# Nanobody swaps against urease subunit gamma

The target was urease subunit gamma from Corynebacterium: MDLTAREQEKLLLFTAAEVSRRRLARGLKLNVPEATALISEAVVEAARDGQTVAEAMETGTKVLGPEQVQDGVREMLDLIQVEATFPDGTKLVSVHDPIGQ

Starting nanobody, numbered sequentially: DVQLVESGGGLVQAGGSLRLSCAASGFTYILYYEYWGRQAPGKGREWVSGIIVGFTAIAYASSVKGRFTISRDNAKNTLYLQMNNLKPEDTALYYCARTPFSRPDLDYWGQGTQVTVSS

All structures and outcomes here were predicted by computation, and none was measured in the lab.

## The CDR loops on the target's helices and strand

The first step made the binder swaps Leu31→Val/Thr56→Trp/Phe101→Met. Leu31 had rested on target Leu12, Thr15 and Ala16, Thr56 on target Glu83, and Phe101 on target Ala16, Pro33, Glu34 and Ala37. Predicted affinity fell, so the starting design remained the baseline. Val31 kept only target Leu12, Met101 lost target Ala37, and Trp56 merely grazed the strand, suggesting looser packing overall.

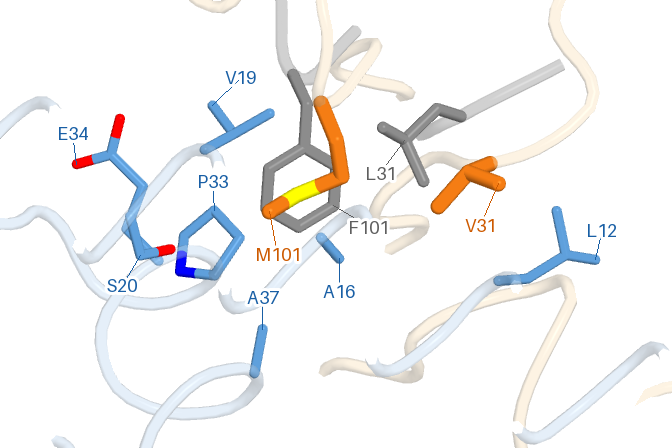
Phe101→Met and Leu31→Val, old side chains gray and new ones orange, with target residues including Leu12, Ala16 and Pro33 in blue. These views use one predicted model apiece and draw its polar contacts as dashes; a bond that most other predictions lack is treated as absent in the text.

Step 2 tried Thr56→His/Ala57→Trp/Ala59→Trp in CDR2. Thr56 had met target Glu83, while the alanines lightly touched target residues including Ser40 and Thr36, respectively. The calculation strongly disfavored the set. No reliable binding pose emerged, perhaps because two indole rings could not fit where methyl groups had been.

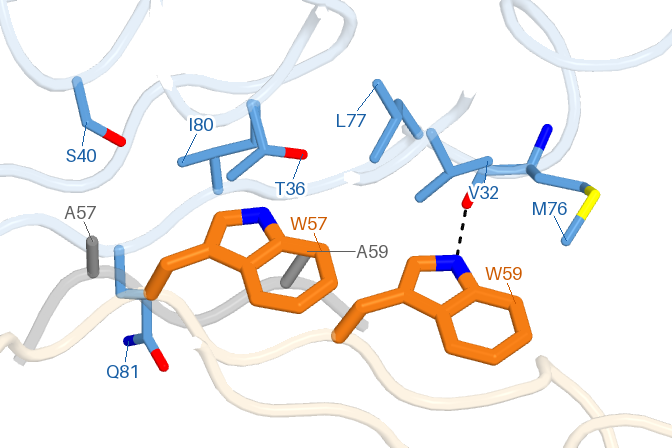
Ala57→Trp and Ala59→Trp with target Thr36, Ser40, Ile80 and Gln81.

Step 3 was Ile30→Pro/Gly54→Ile/Phe101→Asn. Ile30 and Gly54 had brushed target Leu12 and Glu9, respectively, and Phe101 had covered the target's Ala16–Pro33–Ala37 patch. The predicted loss was large, and the binder could not be placed with confidence. A polar amide on that nonpolar patch may have contributed, as may altered loop shapes.

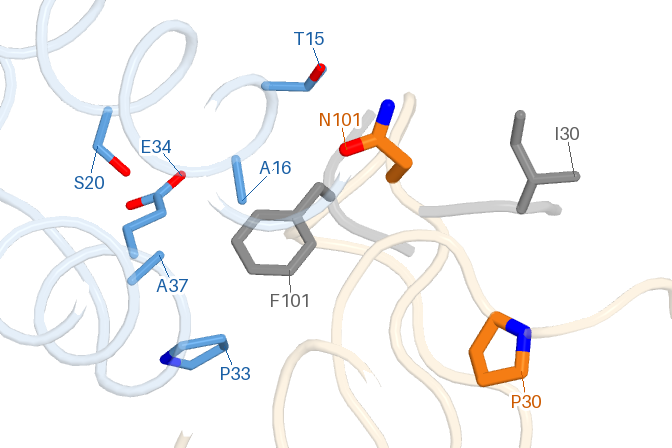
Phe101→Asn and Ile30→Pro with target Thr15, Ala16, Pro33 and Ala37.

Step 4 introduced Glu34→Asp/Thr56→Leu/Ile58→Thr. Binder Glu34 had no stable contact, Thr56 lay against target Glu83, and Ile58 shared a backbone hydrogen bond with target Gln81. Predicted affinity rose, and this became the baseline. Thr58 preserved its bond, while Leu56 added a backbone-to-backbone bond with target Glu83. Longer pairing along the target strand was a plausible cause, though no swap was tested alone.

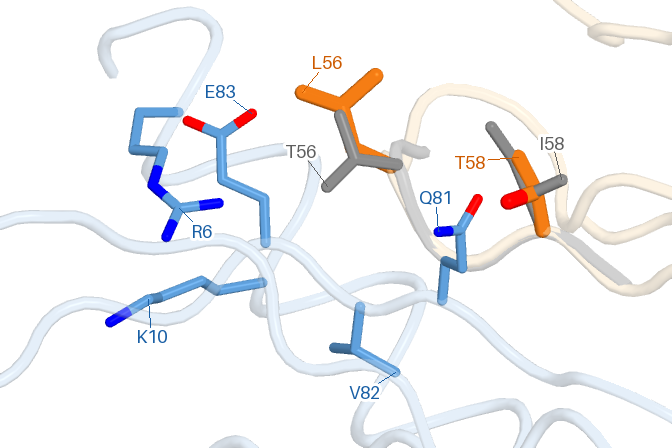
Thr56→Leu and Ile58→Thr beside target Gln81, Val82 and Glu83.

In step 5, Ala57→Asn/Thr58→Val/Phe101→Arg changed an alanine near target Ser40, the backbone partner of target Gln81, and the ring on the nonpolar patch. The result was expected to be a weaker binder. The pose shifted: Asn57 bonded to the backbone of target Met76, position 58 lost its strand pairing, and Arg101 only skimmed target Pro33. A charge probably suited that patch poorly.

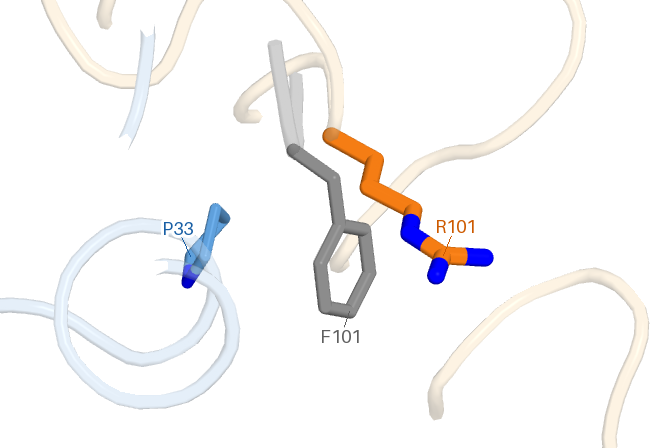
Phe101→Arg near target Pro33, with the old binder laid onto the new pose.

Step 6 combined Ile30→Leu/Phe101→Val/Pro104→Phe. Ile30 had grazed target Leu12, Phe101 had spanned its patch, and Pro104 had leaned on target Arg23. The calculation disfavored the combination. Leu30 settled against target Leu12 and Phe104 reached target Val19, Pro33 and Glu34, but Val101 held only target Ala16. A ring elsewhere in CDR3 apparently could not replace the one at 101.

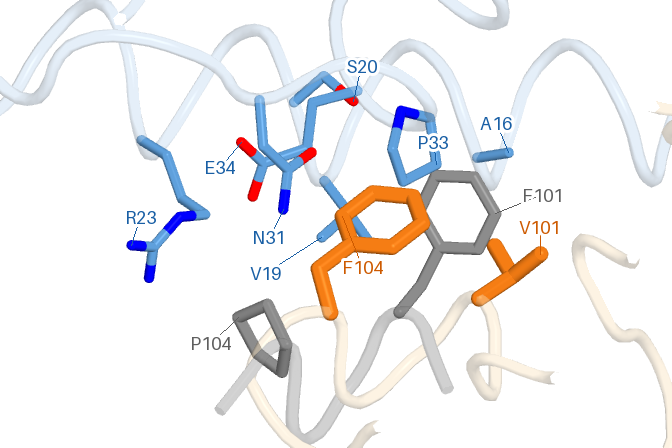
Phe101→Val and Pro104→Phe with target Ala16, Val19, Arg23 and Pro33.

## Around target Leu12 and Pro33

Step 7 made Ile30→Ser/Leu31→Asn/Phe55→Gly. Ile30 had brushed target Leu12, Leu31 had covered target Leu12, Thr15 and Ala16, and Phe55 by now only skimmed target Arg6, Glu9 and Glu83. Predicted affinity rose sharply, and all three swaps entered the baseline. Asn31 lay against target Leu12 and hydrogen-bonded to its backbone, Ser30 stayed peripheral, and Gly55 made no lasting contact. Glycine may have relaxed the CDR2 turn, since neighboring Leu56 now reached target Glu9, Lys10 and Leu13.

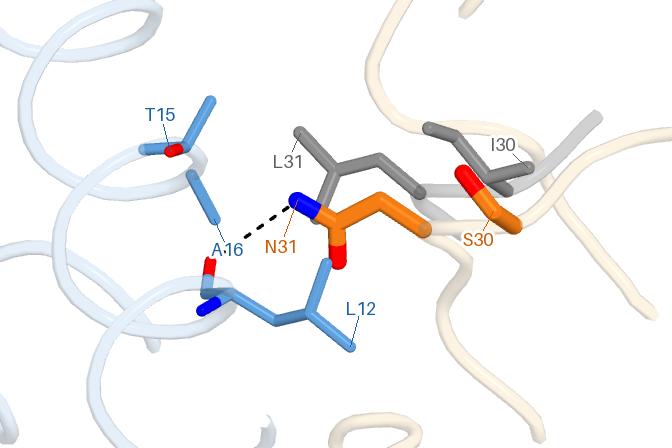
Leu31→Asn and Ile30→Ser with target Leu12, Thr15 and Ala16.

Step 8 was Ser30→Gly/Tyr33→Arg/Thr58→Glu. Ser30 had been near target Leu12, Tyr33 had sat on target Val32, Pro33 and Thr36, and Thr58 had paired with target Gln81. A large predicted loss followed, with no dependable pose. Trading an aromatic ring for a charge on a mostly nonpolar surface was one possible reason.

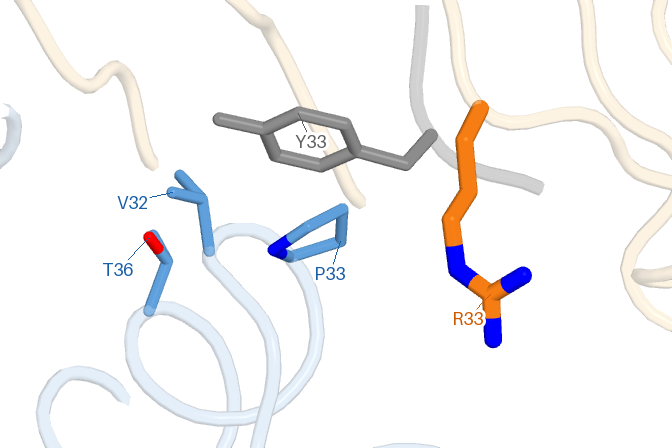
Tyr33→Arg with target Val32, Pro33 and Thr36.

Step 9 tried Gly54→Tyr/Ala57→Thr/Phe101→Glu. Gly54 had lightly touched target Glu9, and Ala57 target Ser40, Gln81 and Val82, while Phe101 occupied its patch. The design was expected to bind far more weakly. It adopted another pose, with Tyr54 lacking a steady partner, Thr57 grazing target Met76 and Glu101 scarcely reaching target Pro33. Burying a carboxylate in the original position would probably have been costly.

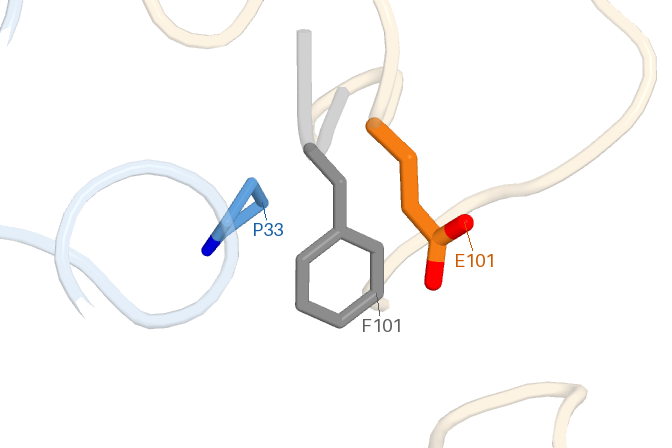
Phe101→Glu near target Pro33, with the old binder superimposed on the new pose.

Step 10 brought Asn31→Ile/Asp34→Glu/Gly55→Phe. Of the old residues, only Asn31 had a steady partner, target Leu12. Predicted affinity fell steeply. Ile31 kept that contact without the hydrogen bond. Phe55 spread over target Glu9, Leu12, Leu13, Ala16 and Ala37, yet Leu56 lost target Glu9 and Lys10, suggesting that the two neighbors competed for the helix.

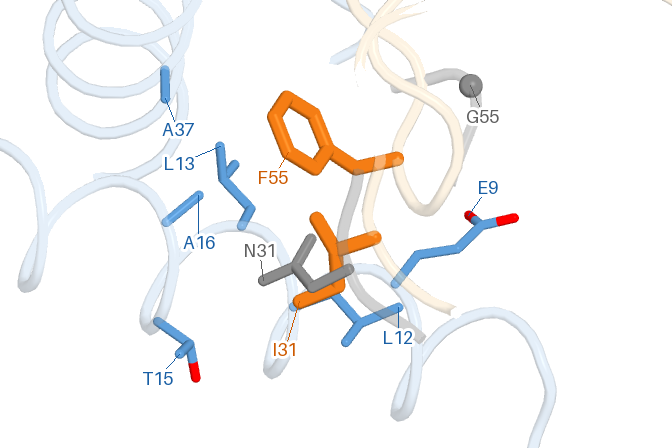
Gly55→Phe and Asn31→Ile with target Glu9, Leu12, Leu13 and Ala16.

Step 11 exchanged hydrophobic residues through Ile52→Met/Leu56→Phe/Phe101→Leu. Ile52 had contacted target Thr36 and Ala37, Leu56 target Glu9, Lys10, Leu13 and Glu83, and Phe101 its patch. The calculation heavily disfavored the result. Met52 kept the same partners, but Phe56 traded target Leu13 for Arg6, and Leu101 retained only target Ala16. The lost nonpolar packing seemingly outweighed new contacts elsewhere, including a hydrogen bond from binder Asn74 to target Glu9.

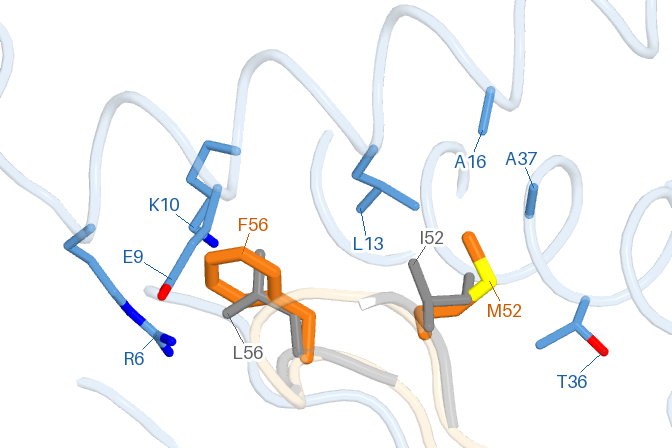
Leu56→Phe and Ile52→Met with target Arg6, Leu13, Thr36 and Ala37.

## CDR2 near target Ser40 and Gln81

Step 12 was Tyr33→Met/Ala57→Gln/Ala59→Tyr. Tyr33 had covered target Val32, Pro33 and Thr36, and both alanines had lightly touched the target's helix and strand. Predicted affinity dropped greatly, and the calculation found no convincing pose. As in step 2, larger side chains may have crowded the strand pairing.

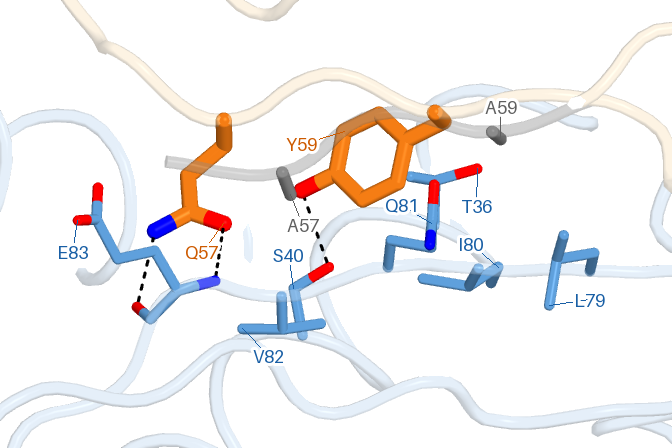
Ala59→Tyr and Ala57→Gln with target Thr36, Ser40, Ile80 and Gln81.

Step 13 applied Tyr33→Ala/Gly54→Asp/Ala57→Leu to the same tyrosine, the glycine near target Glu9 and the alanine near target Ser40. The predicted loss was again large. In the altered pose, Ala33 kept target Val32 and Pro33 but not Thr36, and Leu57 brushed target Met76 and Leu79. Bulk at 57, or repulsion between Asp54 and target Glu9, might have displaced the binder.

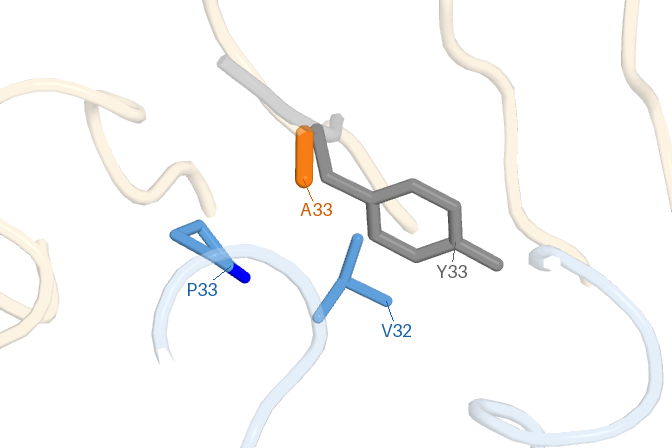
Tyr33→Ala with target Val32 and Pro33, the old binder overlaid on the new pose.

Step 14 made Ser30→Gly/Val53→Trp/Ala57→Phe. Ser30 had grazed target Leu12, Val53 had pressed against it, and Ala57 had skimmed target Ser40, Gln81 and Val82. This was expected to be a much weaker binder. Trp53 lay on target Glu9 and Leu12, and Phe57 on target Leu13, Ser40, Val44 and Val82, while Gly30 had no steady partner and Leu56 lost target Lys10. These contacts did not explain so large a loss.

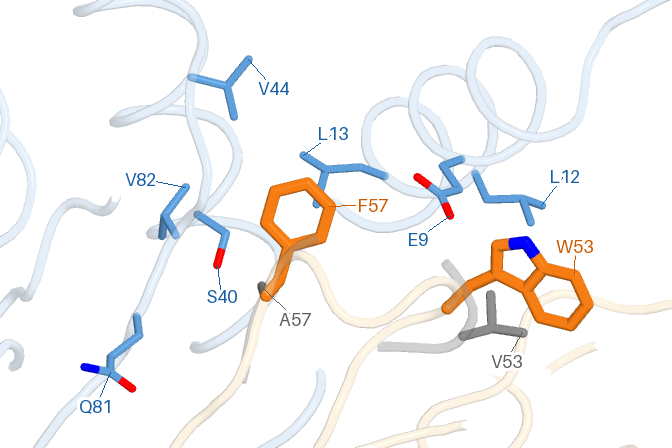
Ala57→Phe and Val53→Trp with target Leu12, Leu13, Ser40 and Val82.

## The target helix from Glu9 to Ala16

Step 15 introduced Asn31→Val/Arg103→Glu/Asp107→Glu. Asn31 had bonded to the backbone of target Leu12, whereas the two CDR3 residues had no stable contacts. The calculation favored the set, which became the baseline. Val31 gave up the hydrogen bond and rested on target Thr15 and Ala16, whose methyl groups suit a small nonpolar partner. Glu103 and Glu107 found no steady partners, but the change in charge could also have mattered.

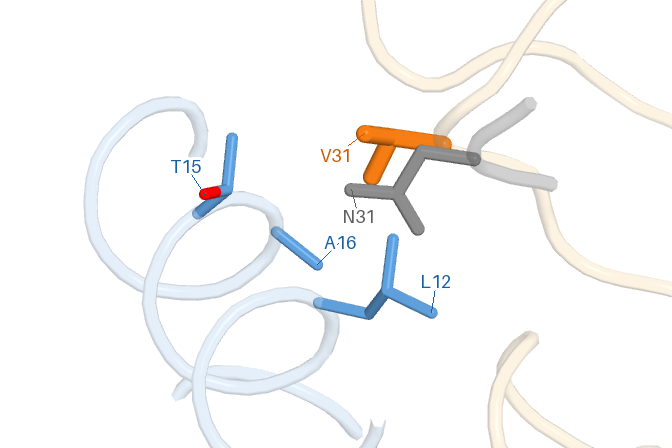
Asn31→Val with target Leu12, Thr15 and Ala16.

Step 16 tried Val31→Ile/Gly55→Phe/Leu56→Thr. Val31 had touched target Thr15 and Ala16, Gly55 nothing consistently, and Leu56 target Glu9, Lys10, Leu13 and Glu83. Predicted affinity fell sharply. Ile31 shifted to target Leu12 and Thr15, and Phe55 lay along the helix, but Thr56 made only glancing contacts and lacked the backbone bond to target Glu83. As in step 10, a ring at 55 apparently could not make up for poorer contact at 56.

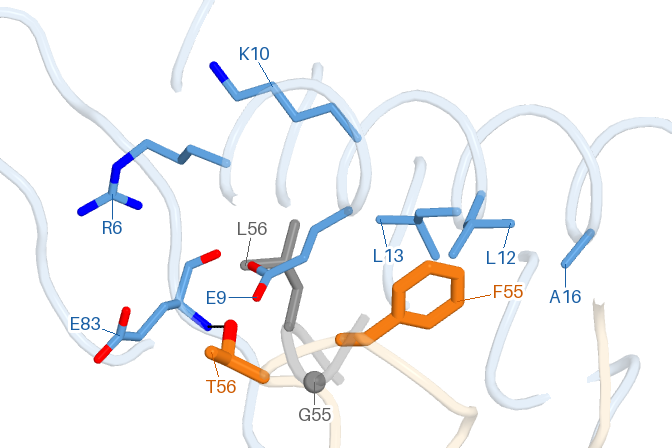
Leu56→Thr and Gly55→Phe with target Glu9, Lys10, Leu13 and Glu83.

## The whole interface

The best design came from step 15, with a confidently modelled interface and a large predicted gain over the start. It carried Ile30→Ser/Leu31→Val/Glu34→Asp/Phe55→Gly/Thr56→Leu/Ile58→Thr/Arg103→Glu/Asp107→Glu.

Final sequence: DVQLVESGGGLVQAGGSLRLSCAASGFTYSVYYDYWGRQAPGKGREWVSGIIVGGLATAYASSVKGRFTISRDNAKNTLYLQMNNLKPEDTALYYCARTPFSEPDLEYWGQGTQVTVSS

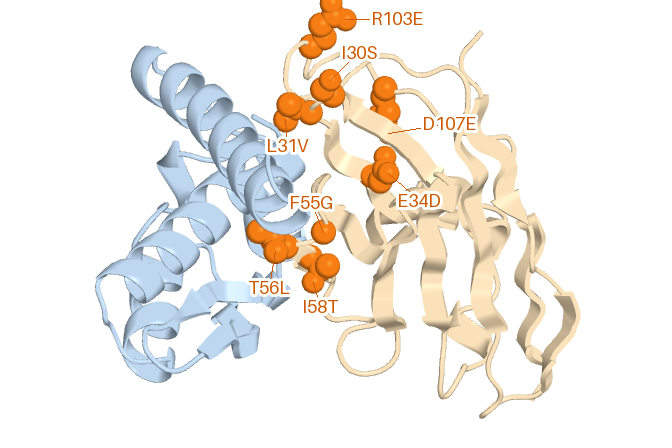
The final complex, target pale blue and binder pale orange, with side chains that differ from the start as orange spheres.

The predictions favored a binder that paired backbones with the target strand: Leu56 with target Glu83, Thr58 with target Gln81, and Tyr60 with target Asp78 and Leu79. Beside these, binder Lys65 formed a salt bridge with target Asp78.

They also favored nonpolar cover for the helices. This came from the binder's aromatic Phe101 on target Ala16, Pro33 and Ala37, its Tyr33 and Trp47 around target Val32, and aliphatic side chains at its positions 31, 52, 53 and 56.

Because swaps came in groups, rules for single positions remained inferences. The calculation preferred glycine at binder positions 54 and 55 and alanine at 57 and 59. It disfavored designs that enlarged those residues, even when contacts were added, and every design that replaced binder Tyr33 or Phe101.